User: How does a small protein grip a surface where greasy side chains lie among charged ones, spread over strands, helices and loops? That is the problem at this site on bis(5'-nucleosyl)-tetraphosphatase [asymmetrical], and I have a 76-residue minibinder to start from.

Target: MAKTEEEWSAGVILFRLRRGGQGKDKDKDKEEQWEREYLLLQHREGHWDFPKGHIEPTEDLKEAACRELREETQIDSTKLIPGFQGLIEYDLERGGRSIEKRVIYFLGETEVEEVRLSKEHQAFVWFGYREALERLTYENSRFLLRQAEQFLKEKEEEDRSRGREE

Starting binder: MSDRDRAPRFDDEEDFALALLRLVARRDGDEPTKEELRRMEAIIRDEFGPDLRSASFDELDDRLAYAERKLRAERQ

This is the structural model for those sequences.
Amino acid sequence: MAKTEEEWSAGVILFRLRRGGQGKDKDKDKEEQWEREYLLLQHREGHWDFPKGHIEPTEDLKEAACRELREETQIDSTKLIPGFQGLIEYDLERGGRSIEKRVIYFLGETEVEEVRLSKEHQAFVWFGYREALERLTYENSRFLLRQAEQFLKEKEEEDRSRGREE
Amino acid sequence: MSDRDRAPRFDDEEDFALALLRLVARRDGDEPTKEELRRMEAIIRDEFGPDLRSASFDELDDRLAYAERKLRAERQ
């Protein structure tokens, strides 16, 4: 009879802002045509996902997520966006044991442009939302990306409404 | 790796908090009921505030021990 074990990892859905499509008229770019680009990493096993890794016993969850991002990409300047947390759960088997895998994702923004991969990854891309959805290997990662994009859109709308009220 | 339905299960704060506290309790060999987890989460929120995301697992373990002691005292 197999015992169920739990393993926890933490990660960051990381984006940056880039100017989408070069404006034909610089004076008309007051609304700023910024697009979010999300960082995806390709593991040496071939799958594409967000940066993540195991949580160490003495870390808080945000520390673990940012440490793993730093170890995997050397990005060390990240602003975590409050109010969004994602949780992925799935089962895997290892050595005859059933393991419940859980990954906690935070949402973060960076202005750092350089990515330096660890040995465990073979490629990275910065993709806009639609392209990132297509590139992600797992449906749960795609579901999280949809939630993150929707959260960011709602936060932007709330900020506009609040600024207008006062 | 065959992942058919890895849709996220937690999209609100309470469900996230209960899942995290269950994880910590199970690492200690405990299997609290859902009702016990709710009560302990409420106790932790009142004493330490609602933010579990910045706490380490060691801190969460201590908070659970505190909540368990308080819950037992309420039943006496």

Expert: In general, it has to cover nonpolar surface without stranding polar groups away from water. Every structure and outcome here is computed, with no lab measurement behind it. The starting binder has no reliable predicted position on the target.

User: How does binding shift, if at all, with binder Asp5 to Asn and Pro8 to Met?

Expert: The prediction shifts upward, and this becomes the working design. The binder now settles into a defined position, with Asn5 against the target's Tyr90. Met8, in the binder's strand, lies on the target's Leu87 and forms a backbone hydrogen bond with it. Proline has no backbone NH to donate, so removing it plausibly helps the strands pair, though the two swaps share the credit.

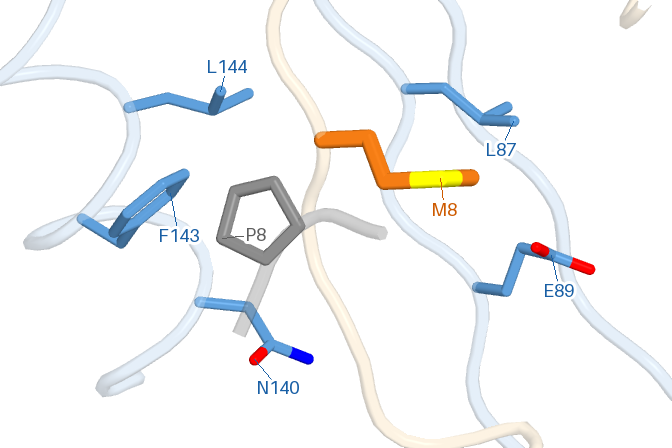
Binder Pro8 to Met near target Leu87, Glu89 and Phe143, with the old side chain gray, the new one orange and target residues blue. The close-ups each come from a single predicted structure, whose polar contacts are dashed; a bond that most other predictions lack is treated as absent in the text.

User: Would you keep or drop Phe10 to His with Arg27 to Val?

Expert: Drop it; predicted binding suffers, and the binder no longer docks reliably. In the working design, strand residue Phe10 rests on the target's Gln85 and Leu87 and pairs its backbone with Gln85, while Arg27, in the first helix, leans on the target's Glu6. Histidine is a more polar cover for leucine, and valine has little reach, so either could be responsible.

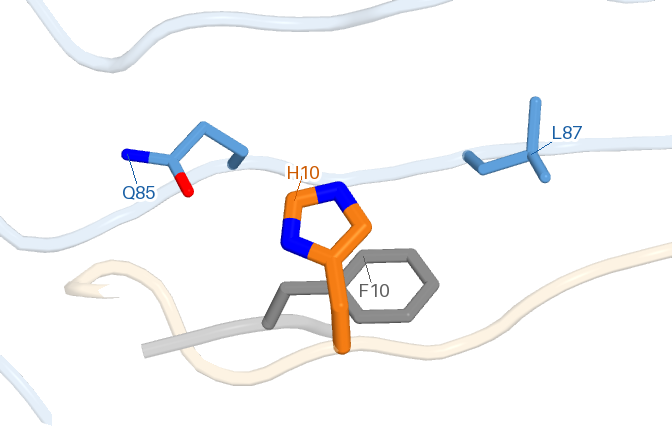
Binder Phe10 to His beside target Gln85 and Leu87, with the variant laid onto the earlier design's pose.

User: If we swap Arg9 to Gln and Asp11 to Tyr, does the binder hold on any differently?

Expert: Not really; the modelled hold is about the same, so the working design stands. Strand residue Arg9 lies against the target's Phe84, Gln147 and Phe151 and hydrogen-bonds to Gln147. Glutamine gives up that bond and the Phe151 contact. In the adjoining loop, Asp11 only grazes the target's Gly83, whereas Tyr11 reaches Phe151. The changes may offset each other.

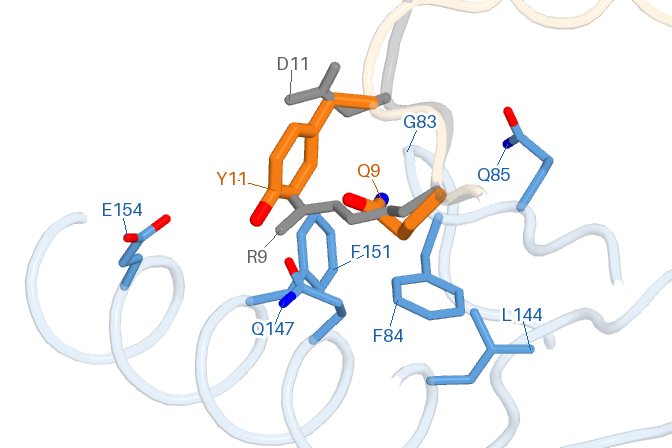
Binder Arg9 to Gln and Asp11 to Tyr near target Gly83, Phe84, Gln147 and Phe151.

User: Quick check on Arg9 to Glu alone: gain, loss or wash?

Expert: A predicted wash, so Arg9 stays. Glutamate still meets the target's Phe84 and Gln147, but loses Phe151 and the hydrogen bond. Elsewhere, binder Asn5 gains a hydrogen bond to target Asn140, and binder Ala55 a backbone one to target Leu61. Since reversing the charge changes so little, position 9 probably doesn't need to be positive.

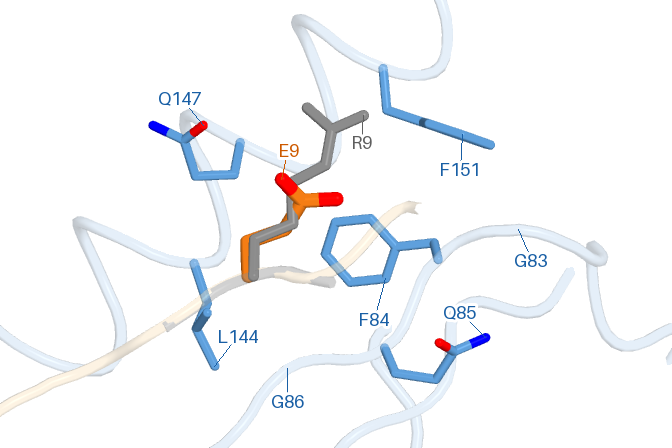
Binder Arg9 to Glu near target Phe84, Gln147 and Phe151.

User: Which way does binding move with Phe57 to Leu?

Expert: Upward in the prediction, and Leu57 joins the working design. This residue, in the binder's third helix, sits against the target's Trp8, Ile55 and Leu61 with either side chain, although its backbone hydrogen bond to target Pro57 drops out. The gains appear in the binder's first helix: Val24 and Arg27 now touch target Trp8, and Arg26 forms a salt bridge with target Glu100. The smaller leucine may let that helix settle closer.

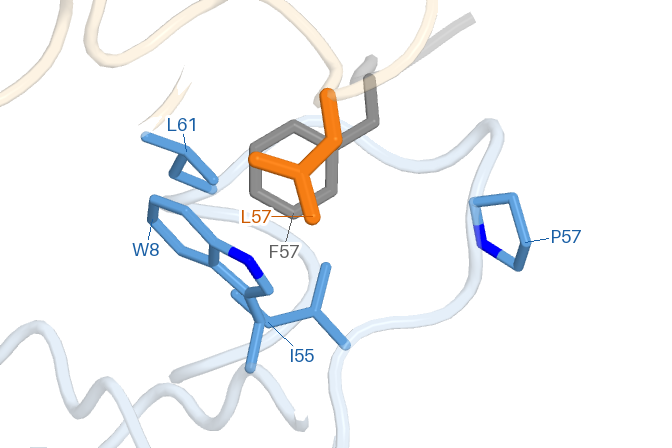
Binder Phe57 to Leu among target Trp8, Ile55, Pro57 and Leu61.

User: Leu23 to Lys with Arg27 to Glu: keep or drop?

Expert: Drop it; binding is expected to weaken. Leu23, in the first helix, lies across the target's Trp8, Leu87, Glu89 and Arg102. Lysine still reaches them and makes a salt bridge with Glu89, but brings a charge onto a partly greasy patch. Glu27 trades arginine's salt bridge with target Glu6 for a like-charge encounter, while gaining a bridge to Arg102 and a hydrogen bond to Trp8. Binder Phe10 also slips off target Leu87. The new ion pairs apparently don't cover those costs.

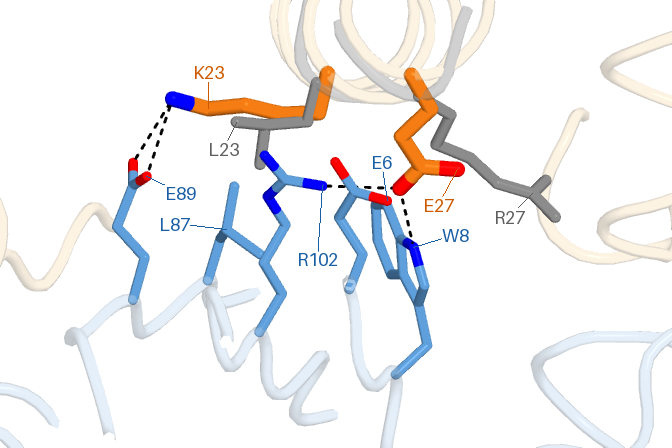
Binder Leu23 to Lys and Arg27 to Glu near target Glu6, Trp8, Leu87, Glu89 and Arg102.

User: Does the hold change with Ser2 to Thr and Phe16 to Ile?

Expert: Yes, the predicted hold is far worse, with no dependable docking, so neither is kept. Loop residue Ser2 only brushes the target's Tyr90 and Asp91, while Phe16, in the first helix, presses on its Gln85 and Ile104. Losing that broad ring for a shorter, branched side chain is the likelier cause, though the swaps aren't separated.

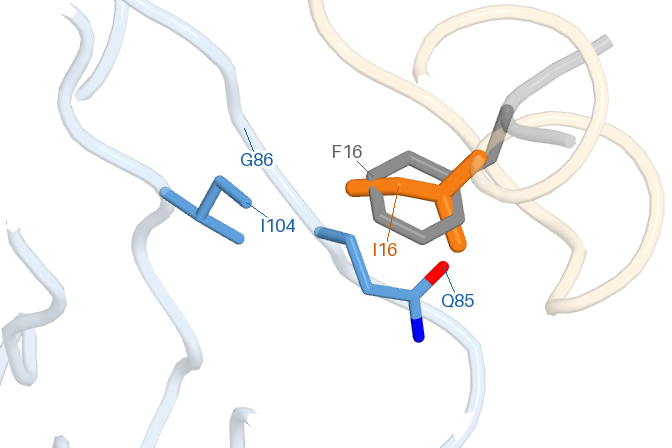
Binder Phe16 to Ile near target Gln85, Gly86 and Ile104.

User: Gain, loss or wash for Met8 to Phe with Ser54 to Thr?

Expert: A wash, as computed, and the working design is unchanged. Phe8 has the same backbone bond and side-chain contact with target Leu87 as methionine. Loop position 54 skims the target's Asp60 and Lys62 either way, and binder Leu57 loses touch with target Leu61. Position 8 seems to accept either nonpolar side chain while the backbone pairing holds.

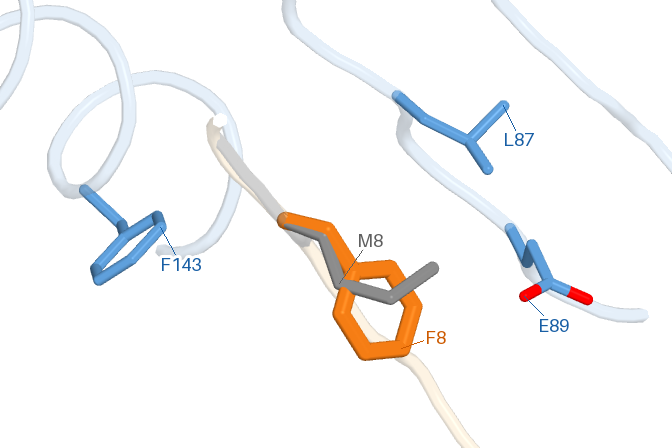
Binder Met8 to Phe near target Leu87, Glu89 and Phe143.

User: What shift, if any, comes from Arg26 to His and Arg27 to Gln?

Expert: An upward one in predicted binding, and both carry forward. Arg26 bridges to the target's Glu100 but also sits near its positive Arg102; histidine only skirts both. Gln27 gives up the salt bridge with target Glu6, stays against it, and hydrogen-bonds to target Trp8 and Arg102. Binder Phe10 and Leu20 gain contact with target Gln85 and Ile104 respectively, and Leu57 regains its backbone bond to target Pro57. Neutral polar groups may suit this area of mixed charge because they can bond without being repelled.

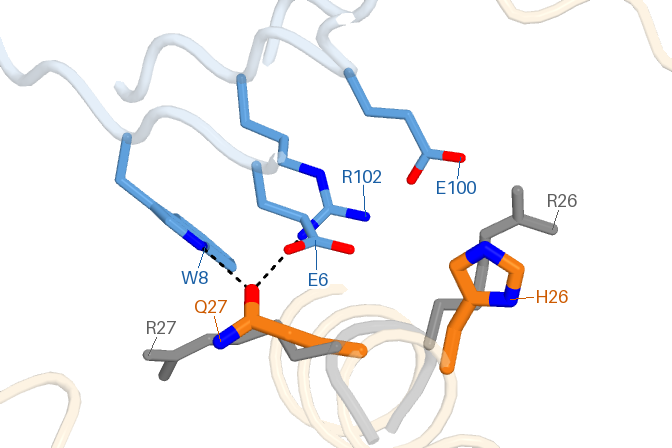
Binder Arg26 to His and Arg27 to Gln near target Glu6, Trp8, Glu100 and Arg102.

User: Would you keep Ala7 to Tyr with Leu57 to Trp?

Expert: No; predicted binding suffers badly, and the binder finds no settled position. Strand residue Ala7 nestles against the target's Asn140, Phe143 and Leu144, and Leu57 against its Trp8, Ile55 and Leu61. Both swaps put large rings into places already in close contact, so crowding at either is a reasonable guess.

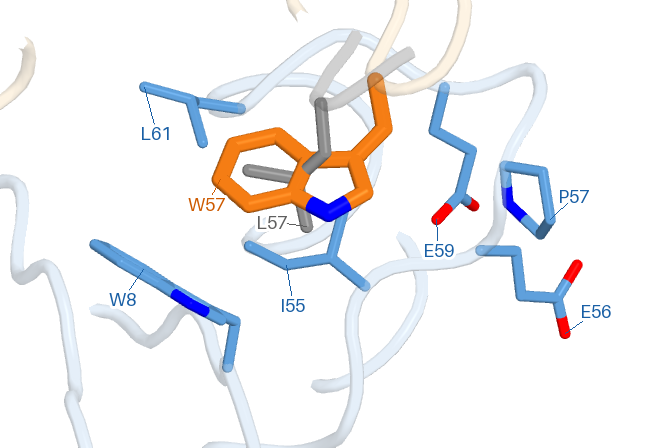
Binder Leu57 to Trp near target Trp8, Ile55, Pro57 and Leu61.

User: With Leu57 to Ile and Asp58 to Leu, does it hold on differently?

Expert: Not really, by the prediction, so neither is adopted. Ile57 keeps the target's Trp8 and Leu61 but loses Ile55 and the backbone bond to Pro57. Next along the helix, Leu58 retains aspartate's own backbone bond to target Pro57 but no longer nestles against it. That bond needs no particular side chain, which may explain some of the tolerance.

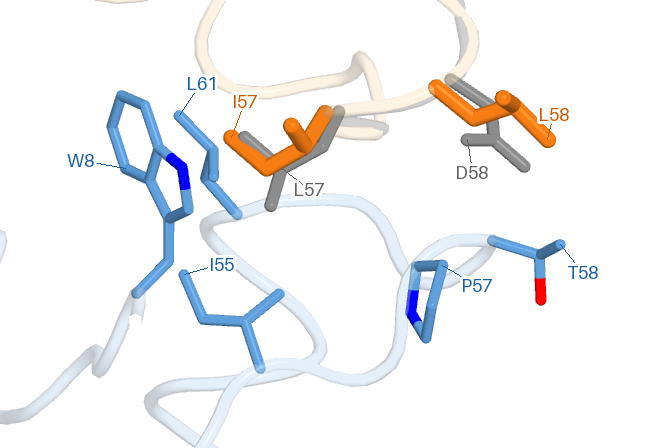
Binder Leu57 to Ile and Asp58 to Leu near target Trp8, Ile55, Pro57 and Leu61.

User: Ala7 to Glu with Glu59 to Gln: gain, loss or wash?

Expert: A predicted loss, so both are set aside. Glu7 still meets the target's Asn140 and Phe143 but loses Leu144. Binder Arg9 loses its hydrogen bond to target Gln147 and binder Leu20 leaves target Ile104, although Asn5 touches target Tyr90. Position 59, in the third helix, has no lasting target contact in either form, so suspicion falls on the longer, charged side chain at the largely nonpolar spot around position 7.

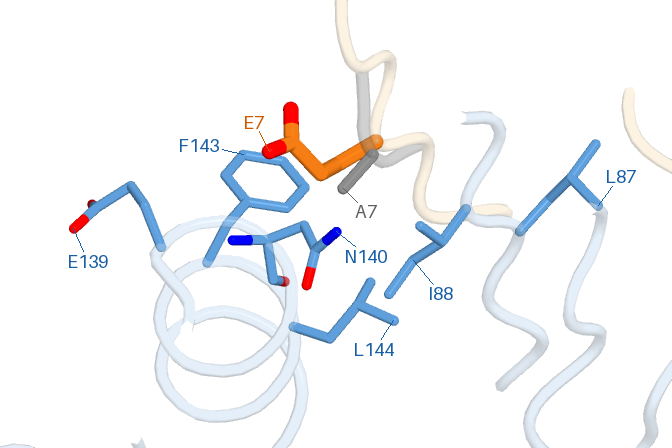
Binder Ala7 to Glu near target Asn140, Phe143 and Leu144.

User: How does binding respond to Phe16 to Arg and Ser56 to Pro?

Expert: The prediction falls steeply, leaving no trustworthy placement, and the working design stands. Arginine replaces the ring on the target's Gln85 and Ile104 with a flexible, charged chain. Loop residue Ser56 hydrogen-bonds to the backbone of target Pro57 and rests on Thr58 and Glu59; proline has no hydroxyl and restricts the loop. Either swap could do the damage.

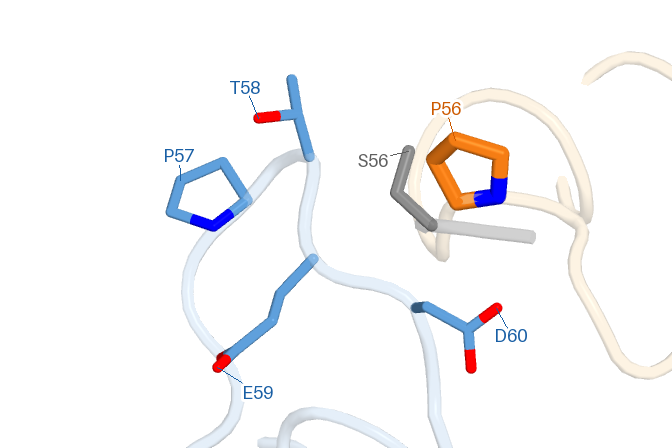
Binder Ser56 to Pro beside target Pro57, Thr58, Glu59 and Asp60.

User: Keep or drop Phe16 to Met with Ser56 to Ala?

Expert: Drop it; predicted binding is far worse. Met16 hardly reaches the target's Gln85 and Ile104. Ala56 stays on target Thr58 and Glu59 but lacks the hydrogen bond to Pro57. Binder Phe10 and Leu20 also lose their contacts with target Gln85 and Ile104, and Gln27 its bond to target Trp8. Every replacement of Phe16 so far accompanies a large loss, which suggests the ring matters, but each comes with a second swap.

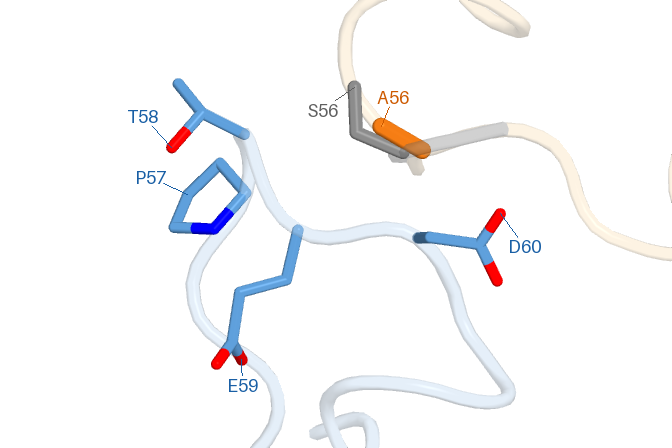
Binder Ser56 to Ala beside target Pro57, Thr58, Glu59 and Asp60.

User: If we swap Arg9 to Val and Asp11 to Thr, is the hold any different?

Expert: Yes, it is predicted to hold on better, and both are kept. Val9 stays on the target's Phe84 and Gln147, without arginine's hydrogen bond or its Phe151 contact. Thr11 takes over Phe151, where aspartate only grazed Gly83. Binder Ala7, Phe10 and Leu20 lose contact with target Leu144, Gln85 and Ile104 respectively. The contacts don't explain the gain, especially as Tyr11 also reaches Phe151 without one. Valine's preference for strands may contribute.

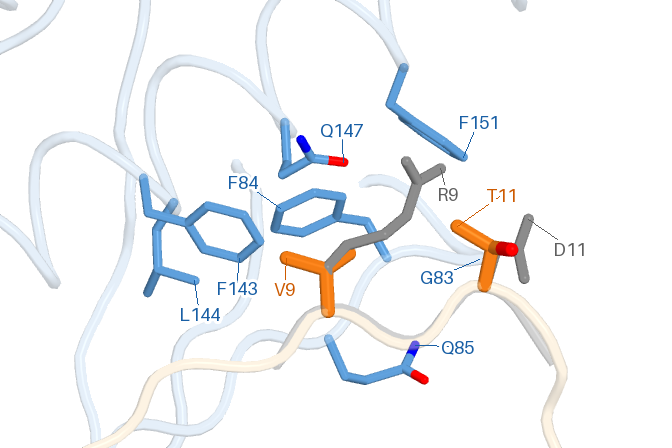
Binder Arg9 to Val and Asp11 to Thr near target Gly83, Phe84, Gln147 and Phe151.

User: Which design comes out best overall?

Expert: This last one, which is predicted to bind far better than the start, with a confidently modelled interface. It carries Asn5, Met8, Val9, Thr11, His26, Gln27 and Leu57.

Final binder: MSDRNRAMVFTDEEDFALALLRLVAHQDGDEPTKEELRRMEAIIRDEFGPDLRSASLDELDDRLAYAERKLRAERQ

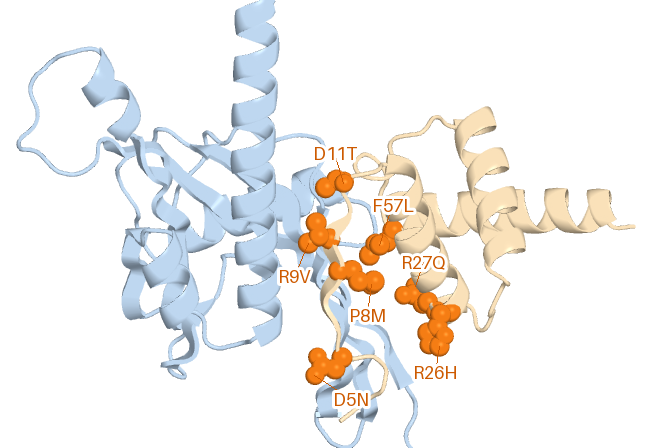
The final complex, with the target pale blue, the binder pale orange and side chains that differ from the start as orange spheres.

User: So what does this target want from a binder?

Expert: The predictions favor a strand whose residues 6, 8 and 10 pair backbones with the target's Glu89, Leu87 and Gln85. Along it, they favor small Ala7 against target Phe143, methionine or phenylalanine at 8, Phe10 over target Leu87, and compact, uncharged Val9 and Thr11 by target Phe84 and Phe151.

In the first helix, they favor Phe16 on target Gln85 and Ile104, nonpolar Leu20, Leu23 and Val24 around target Trp8, and polar His26 and Gln27 hydrogen-bonding to target Glu100 and Trp8. Further along, they favor Ser56 bonding to the backbone of target Pro57, and a medium aliphatic side chain at binder position 57, against target Trp8 and Leu61.

They argue against proline at binder positions 8 and 56, bulk or charge at 7, large rings at 57, replacing Phe16, and adding salt bridges at the price of charge on a greasy patch or repulsion nearby. Most of those warnings come from paired swaps, so the blame on any one residue remains an inference.